User: The target is a GFA family protein from Paraburkholderia: MKFEALIDFSTGTGKCNCSYCGKLRLWLVQVQPQAFVLLWGEGDLTHYEGNNPLAHHPFCKHCGVHVFDRVDMPNATGYPYVNVNIMCIDDFDLNEALDAPISYANGLANDWGNPPRETRHL
The starting binder is a nanobody: EVQLVESGGGLVQPGGSLRLSCAASGVTSIILQKGWFRQAPGKGREFVATHWRVGGTDRTNYADSVKGRFTISRDNAGNSVYLQMNSLRAEDTAVYYCLFQVLEGNNFWLISDYWGQGTQVTVSS

Modelled complex:
Amino acid sequence: MKFEALIDFSTGTGKCNCSYCGKLRLWLVQVQPQAFVLLWGEGDLTHYEGNNPLAHHPFCKHCGVHVFDRVDMPNATGYPYVNVNIMCIDDFDLNEALDAPISYANGLANDWGNPPRETRHL
Amino acid sequence: EVQLVESGGGLVQPGGSLRLSCAASGVTSIILQKGWFRQAPGKGREFVATHWRVGGTDRTNYADSVKGRFTISRDNAGNSVYLQMNSLRAEDTAVYYCLFQVLEGNNFWLISDYWGQGTQVTVSS
């Protein structure tokens, strides 16, 4: 599976302690949908659907890696967005990513505006 | 408080032009993108044009129905967005809304869409 994306770490990155994100140790950067292109390997994806039917979590069926997620807002007033797993980007500048702010969310408490008390393990 | 003020709508003949403006105030956080949607009577709100920046480069996207006729632009500060509408057709008649999509508090997890109240564009003979 292969993708291309236009990445700008200056908009920040995200980590969350919810059971899904915390178990995967996801480190995400947001990409506009028009700037994300799945080049090949769509047939290698399978999907996890949590409680939110608009949030789509494809992962590789061969290695189990979560590469990106997509939050759809069809018929809504919002514009959809894509999150990319930073560690799945083959040629990113690690120092640029590390210098970017990380927004931590307390997803276990359903509190997306505030970090959990502990983030060192995320 | 984020407030958006649209202007520039009006009545125009087919083939004419209008320039819409949207001025945002109270935006203190990262703007992910900004743009224009429209709603014709009896129809849902549809995408028209969007603008965003990535790596210091301006990017734009247009609905197929307006490509080549409409141009989205911004001021240098990024707090205003414009829509130049040329070669207008009756089918362009709608209320036009501007959108600013913002990271609330620069928080990756909190994305909010702000909408203006709309400005009427009427294209008729």
């Amino acid at each position: 599976m292969k993708f291309e994306a236009l990445i700008d770490f200056s908009t920040g990155t995200g980590k969350c302690n919810c059971s899904y994100c915390g178990k995967l140790r996801l480190w995400l950067v947001q990409v506009q949908p028009q700037a994300f292109v799945l080049l090949w390997g769509e047939g290698d994806l399978t999907h996890y659907e949590g409680n939110n039917p608009l949030a789509h979590h494809p992962f590789c069926k061969h290695c189990g890696v979560h590469v990106f997620d997509r939050v759809d807002m069809p018929n809504a007033t919002g514009y959809p967005y894509v999150n990319v797993n930073i560690m799945c980007i083959d040629d990113f500048d690690l120092n640029e990513a590390l210098d970017a702010p990380i927004s931590y969310a307390n997803g276990l408490a359903n509190d997306w505006g505030n970090p959990p008390r502990e983030t060192r393990h995320l | 408080e984020v407030q958006l003020v649209e202007s520039g709508g009006g009545l125009v003949q087919p083939g004419g032009s209008l320039r819409l403006s949207c001025a945002a105030s109270g935006v203190t956080s990262i703007i992910l993108q900004k743009g224009w949607f429209r709603q014709a009577p009896g129809k849902g709100r549809e995408f028209v044009a969007t603008h965003w920046r990535v790596g210091g480069t301006d990017r734009t996207n247009y609905a197929d129905s307006v490509k080549g006729r409409f141009t989205i632009s911004r001021d240098n500060a990024g707090n205003s967005v414009y829509l130049q509408m040329n070669s207008l057709r009756a089918e362009d008649t709608a209320v036009y809304y501007c959108l600013f999509q913002v990271l609330e508090g620069n928080n990756f997890w909190l994305i909010s869409d702000y909408w203006g109240q709309g400005t009427q564009v009427t294209v008729s003979s």
Where do they meet?

Advisor: CDR3 lies against target strand residues, including T13 to C16 and L28 to Q30. CDR1 sits by target T11 and Q32, CDR2 reaches target L6, D8 and Q34, and the framework meets the target's Y79 loop. Numbering is sequential along each chain, not an antibody scheme. All structures and outcomes here are computed, not measured.

User: Quick question: does I111G make the nanobody bind better?

Advisor: No, it is predicted to bind worse. I111 in CDR3 rests against target Y81. Glycine removes that hydrophobic side chain, a likely cost, and the variant cannot be placed reliably.

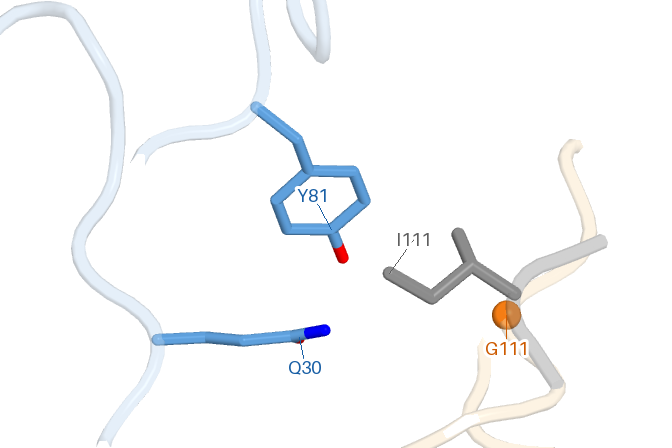
I111G near target Q30 and Y81, with the old side chain gray, the new residue orange and target residues blue. Each close-up shows one of several predicted models, with close polar atoms joined by dashes; the text follows the consensus of the predictions, so the two can differ.

User: Rate G55L as positive, negative or null for affinity.

Advisor: Strongly negative, by prediction. The backbone of CDR2's G55 hydrogen-bonds to target D8. Greasy leucine may suit that acidic neighbour poorly, though the variant's position is uncertain.

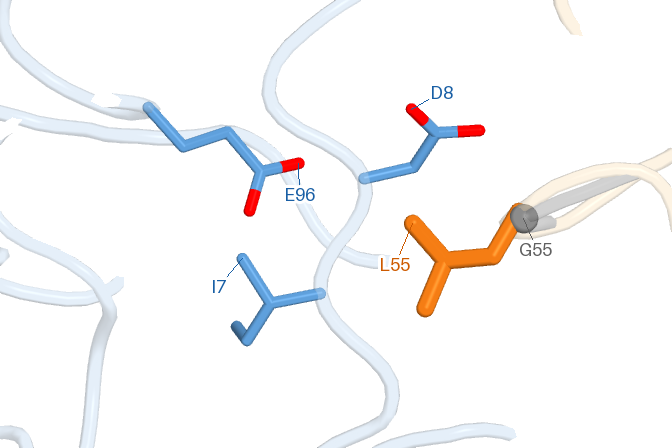
G55L laid onto the incumbent's pose, near target I7, D8 and E96.

User: What happens to affinity when W52L is introduced?

Advisor: Predicted affinity falls. W52 in CDR2 lies against target Q32 and Q34. Leucine yields no dependable pose, perhaps because it lacks a broad ring for those glutamines to lean on.

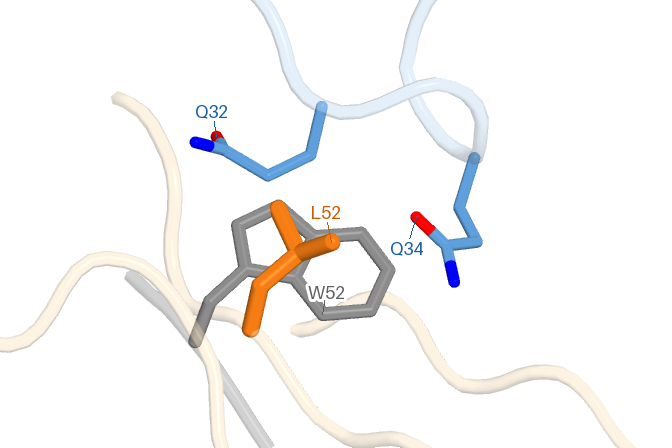
W52L beside target Q32 and Q34.

User: Does F108L improve binding?

Advisor: No, computed binding is far worse. F108 in CDR3 nestles among target T13, G14, L28, V29, Q30 and N83, while its backbone hydrogen-bonds to target S103. The variant has no clear placement; leucine probably cannot fill the space as a flat ring does.

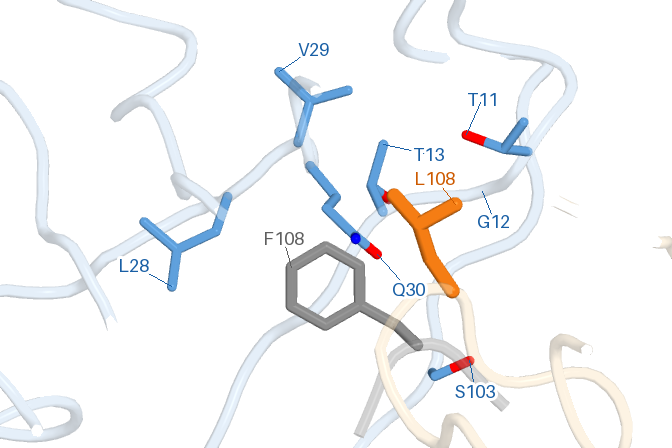
F108L overlaid on the incumbent's pose, near target T13, L28, V29 and Q30.

User: How would you rate F108Y?

Advisor: Strongly negative in the prediction. Tyrosine keeps the ring, yet no convincing complex emerges. The pocket by target V29 and Q30 may lack room or a partner for the added hydroxyl.

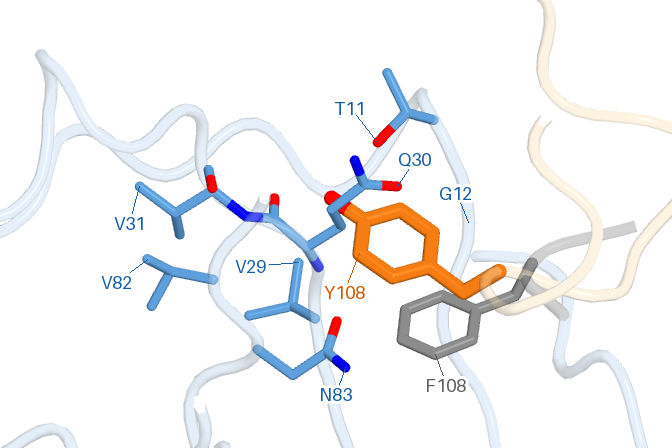
F108Y overlaid on the incumbent's pose, near target V29, Q30 and N83.

User: What does T50I do to affinity?

Advisor: Predicted affinity holds about steady. T50 in CDR2 grazes target Q34 and Y79, whereas isoleucine grazes only Q34, and binder W52 gains contact with target A35. So marginal a contact seems to tolerate either branched side chain. The starting design remains the incumbent.

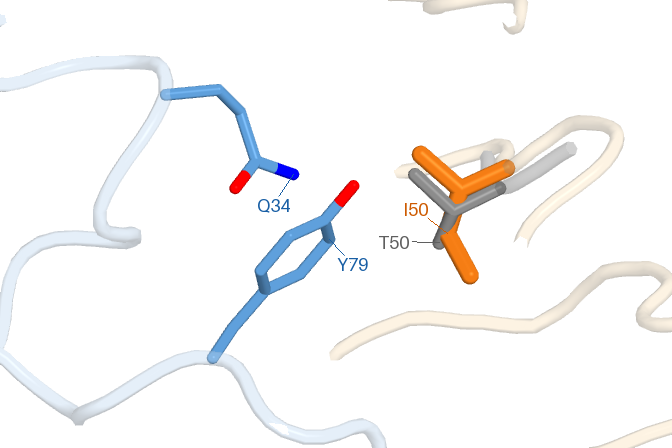
T50I beside target Q34 and Y79.

User: Does N107S make it bind better?

Advisor: No, it is expected to bind worse. N107 in CDR3 hydrogen-bonds to the backbone of target W112. Serine, probably too short for that bond, only brushes target S103 and W112. A new contact between binder L103 and target T11 does not compensate.

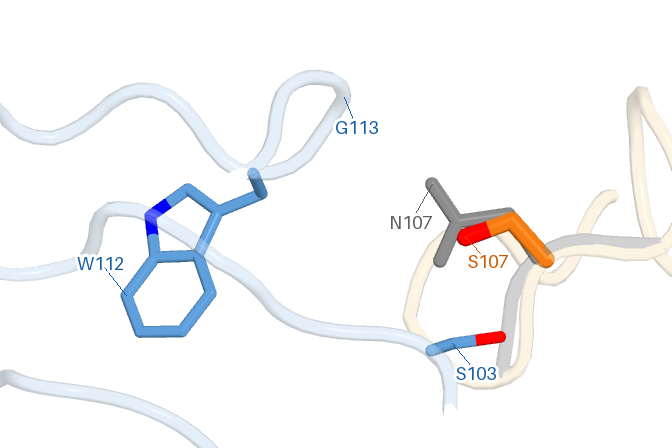
N107S near target S103, W112 and G113.

User: Is V54K positive, negative or null?

Advisor: Negative, the prediction says. V54 in CDR2 makes a hydrophobic contact with target L6. Flexible, charged lysine is plausibly a poorer partner for that leucine, though its placement is unresolved.

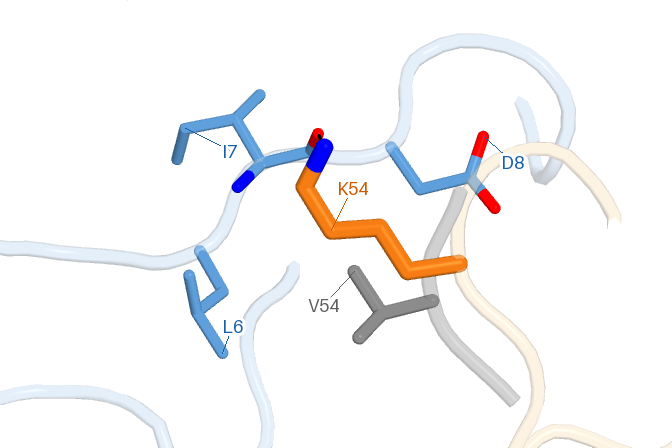
V54K near target L6, I7 and D8.

User: What happens with N106T?

Advisor: Computed affinity falls. Both side chains at this CDR3 position only skim target S103, so the contacts do not explain the loss.

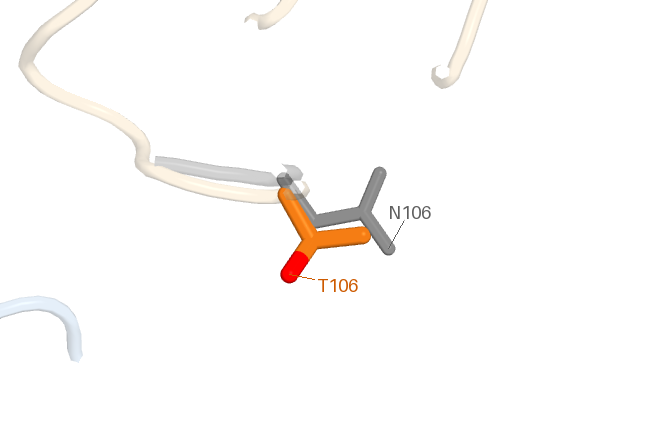
N106T, with no target residue close enough to be drawn.

User: Do V54Y, G55K and D113N together improve binding?

Advisor: Yes, predicted binding goes up, and this variant becomes the incumbent. In CDR2, where valine met only target L6, Y54 spreads over L6, I7 and D8 and hydrogen-bonds to the I7 backbone. K55 keeps the backbone bond to target D8 and now lies against it, bringing positive charge near an acid.

In CDR3, N113 rests on target G78, giving up the aspartate's hydrogen bonds to the backbone of G78 and Y79. The backbone of binder L32 also gains a bond to target Q32. The substitutions arrive together, so none can take the credit alone.

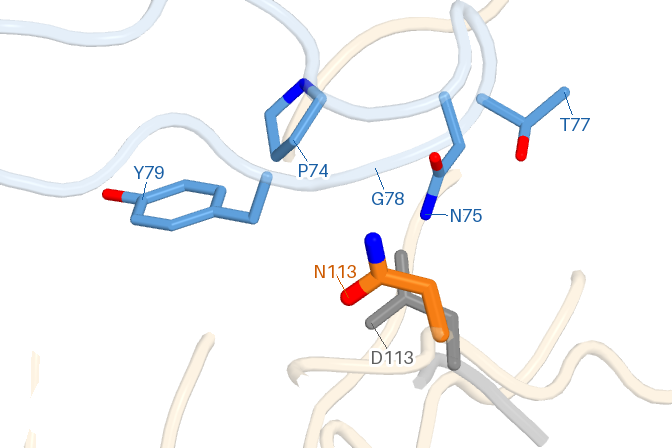
D113N near target T77, G78 and Y79.

User: Rate F108T against that incumbent.

Advisor: Strongly negative for predicted affinity. Small, polar threonine probably leaves much of the pocket around target T13, G14 and L28 empty, and no trustworthy pose results.

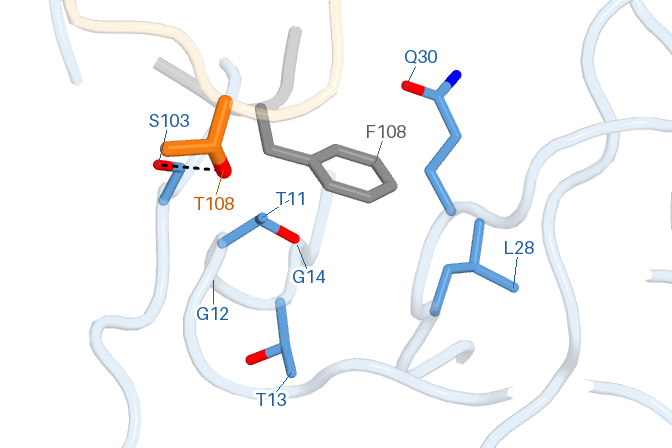
F108T near target T13, G14, L28 and Q30.

User: What happens when L103Q, F108E and L110R are introduced together?

Advisor: Modelled affinity falls sharply. In the incumbent's CDR3, L103 grazes target T11, F108 fills its pocket, and L110 lies against target W112 and G113. The variant makes all three polar or charged and has no settled placement. Burying glutamate is a plausible cause, given the other losses at binder position 108, but its share is not isolated.

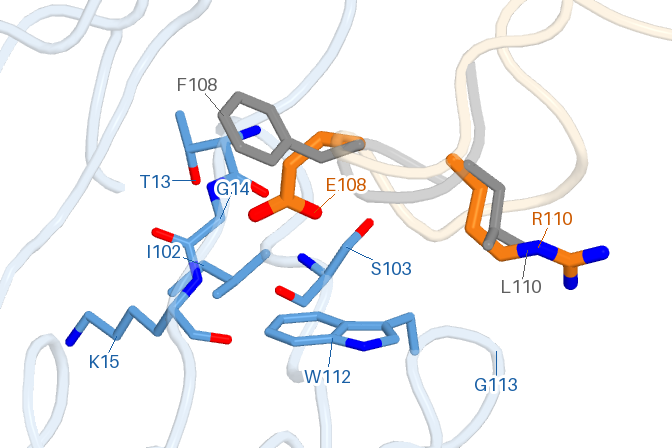
F108E and L110R laid onto the incumbent's pose, near target T13, G14, W112 and G113.

User: Does F108L help on the current incumbent?

Advisor: No, predicted binding is again far worse, with no reliable pose. The ring's fit against target L28 to Q30 appears to matter in both backgrounds, and hydrophobicity alone does not seem to replace it.

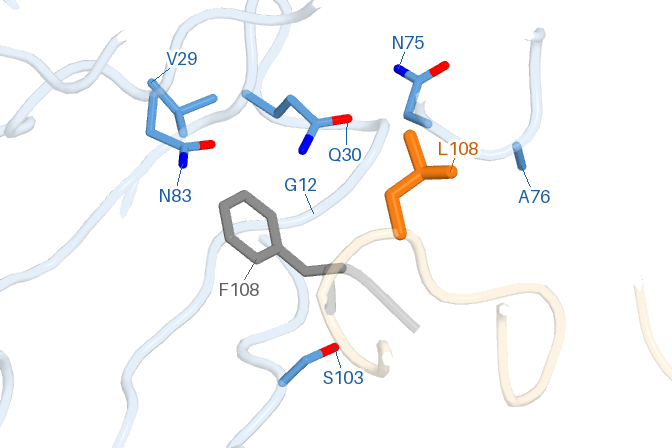
F108L near target V29, Q30, N83 and S103.

User: Positive, negative or null for K55Y?

Advisor: Strongly negative, as computed. K55 lies against target D8 and bonds to it through its backbone, while the tyrosine variant cannot be placed with confidence. Since leucine also fares badly here, this acidic spot may accept glycine or a flexible cation but resist bulky, uncharged groups.

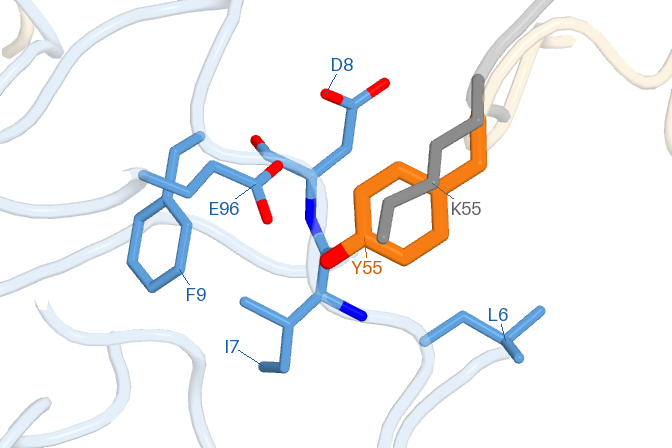
K55Y overlaid on the incumbent's pose, near target D8, F9 and E96.

User: How does affinity respond to L99V?

Advisor: Predicted affinity rises, and the substitution is kept. L99, at the base of CDR3, hardly reaches target Y79, whereas valine sits against it. Binder W52 also picks up target A35. A smaller side chain making closer contact suggests that it lets the target's tyrosine settle in more snugly.

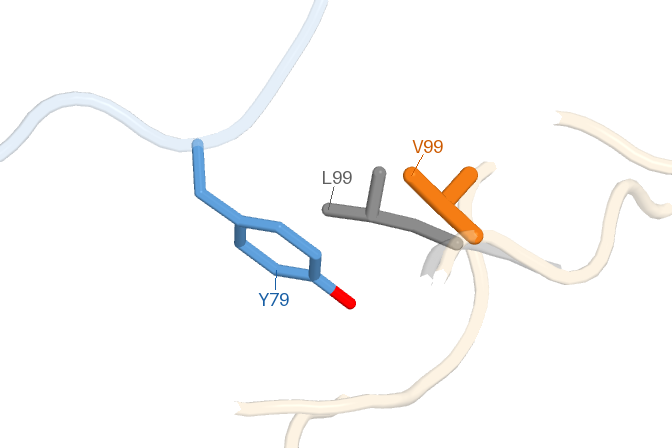
L99V beside target Y79.

User: Does L32F make it bind better?

Advisor: Yes, modelled binding goes up, making this the incumbent. L32 in CDR1 touches target T11 and bonds through its backbone to target Q32. Phenylalanine keeps both and extends across target Q30, V31 and Q32, and that wider coverage probably helps.

Other contacts shift too. Binder Q33 now leans on target Q32 and moves its hydrogen bond from there to the backbone of target P80. Binder W52 gains a bond to target Q32 but leaves A35, and binder Y54 loses its bond to target I7.

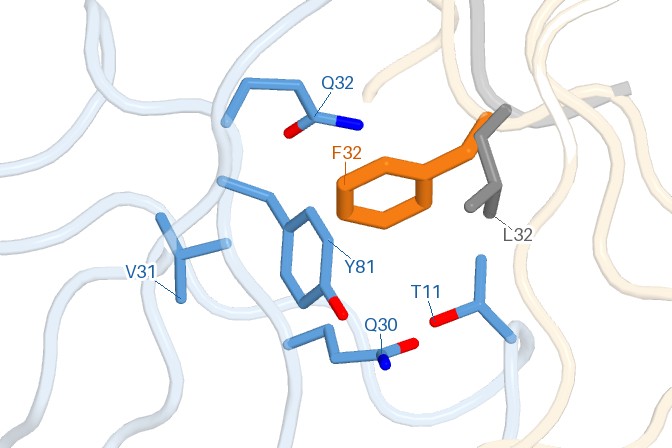
L32F near target T11, Q30, V31 and Q32.

User: Rate G35L for affinity.

Advisor: Negative, by prediction, so the incumbent stays. The backbone of G35 in CDR1 hydrogen-bonds to target Y79, and leucine replaces that bond with packing. Binder W36 also loses its backbone bond to target Y79, binder Q33 its bond to target P80, and binder F32 its contact with target T11.

In return, binder F37 reaches target M73 and binder R45 forms backbone bonds with target T77. The added bulk may push target Y79 out of position, at a cost these gains do not cover.

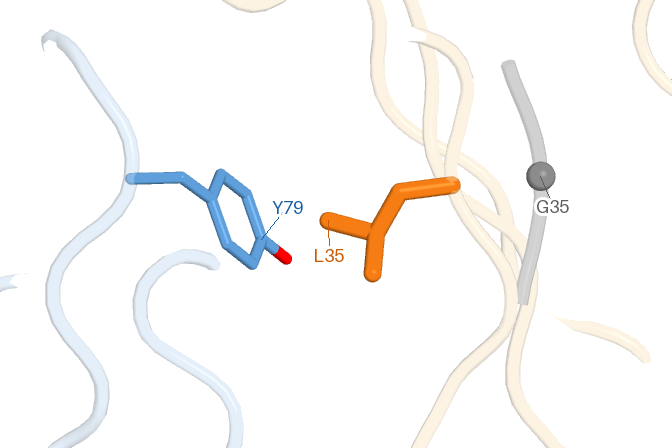
G35L beside target Y79.

User: Which design is best overall?

Advisor: The one carrying L32F, V54Y, G55K, L99V and D113N: EVQLVESGGGLVQPGGSLRLSCAASGVTSIIFQKGWFRQAPGKGREFVATHWRYKGTDRTNYADSVKGRFTISRDNAGNSVYLQMNSLRAEDTAVYYCVFQVLEGNNFWLISNYWGQGTQVTVSS
It is predicted to bind far better than the start, and its interface is modelled with confidence.

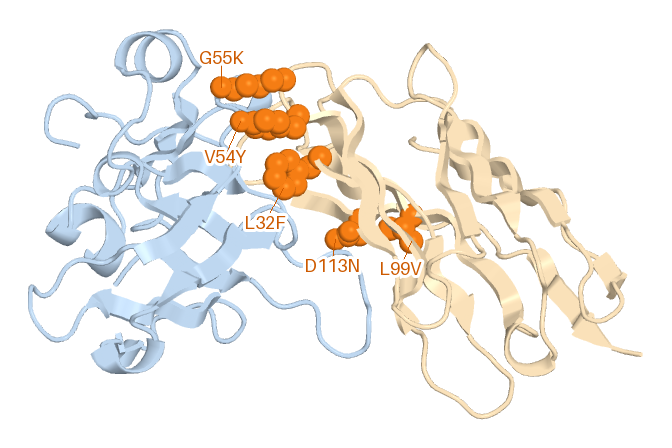
The whole final complex, with the target pale blue, the binder pale orange and side chains that differ from the start as orange spheres.

User: What does this target want from a binder?

Advisor: The predictions favor a hydrophobic CDR3 with phenylalanine at 108 and a side chain such as isoleucine at 111 against target Y81. Binder W109 also makes broad contact along target G14 to C16, though no variant tests it.

They favor aromatic rings at binder 32 and 52, covering target Q30 to Q34. Around target Y79, they prefer compact binder residues, G35 and V99, alongside the framework's F37 and F47. Binder Y54, K55 and N113 are favored as a set, with Y54 over target L6 to D8 and K55 forming a salt bridge to target E96 in the final model.

On the binder, they argue against replacing F108 even conservatively, shrinking W52 or I111, putting leucine at 35, lysine at 54, or leucine or tyrosine at 55, and making the modest-looking substitutions N106T and N107S.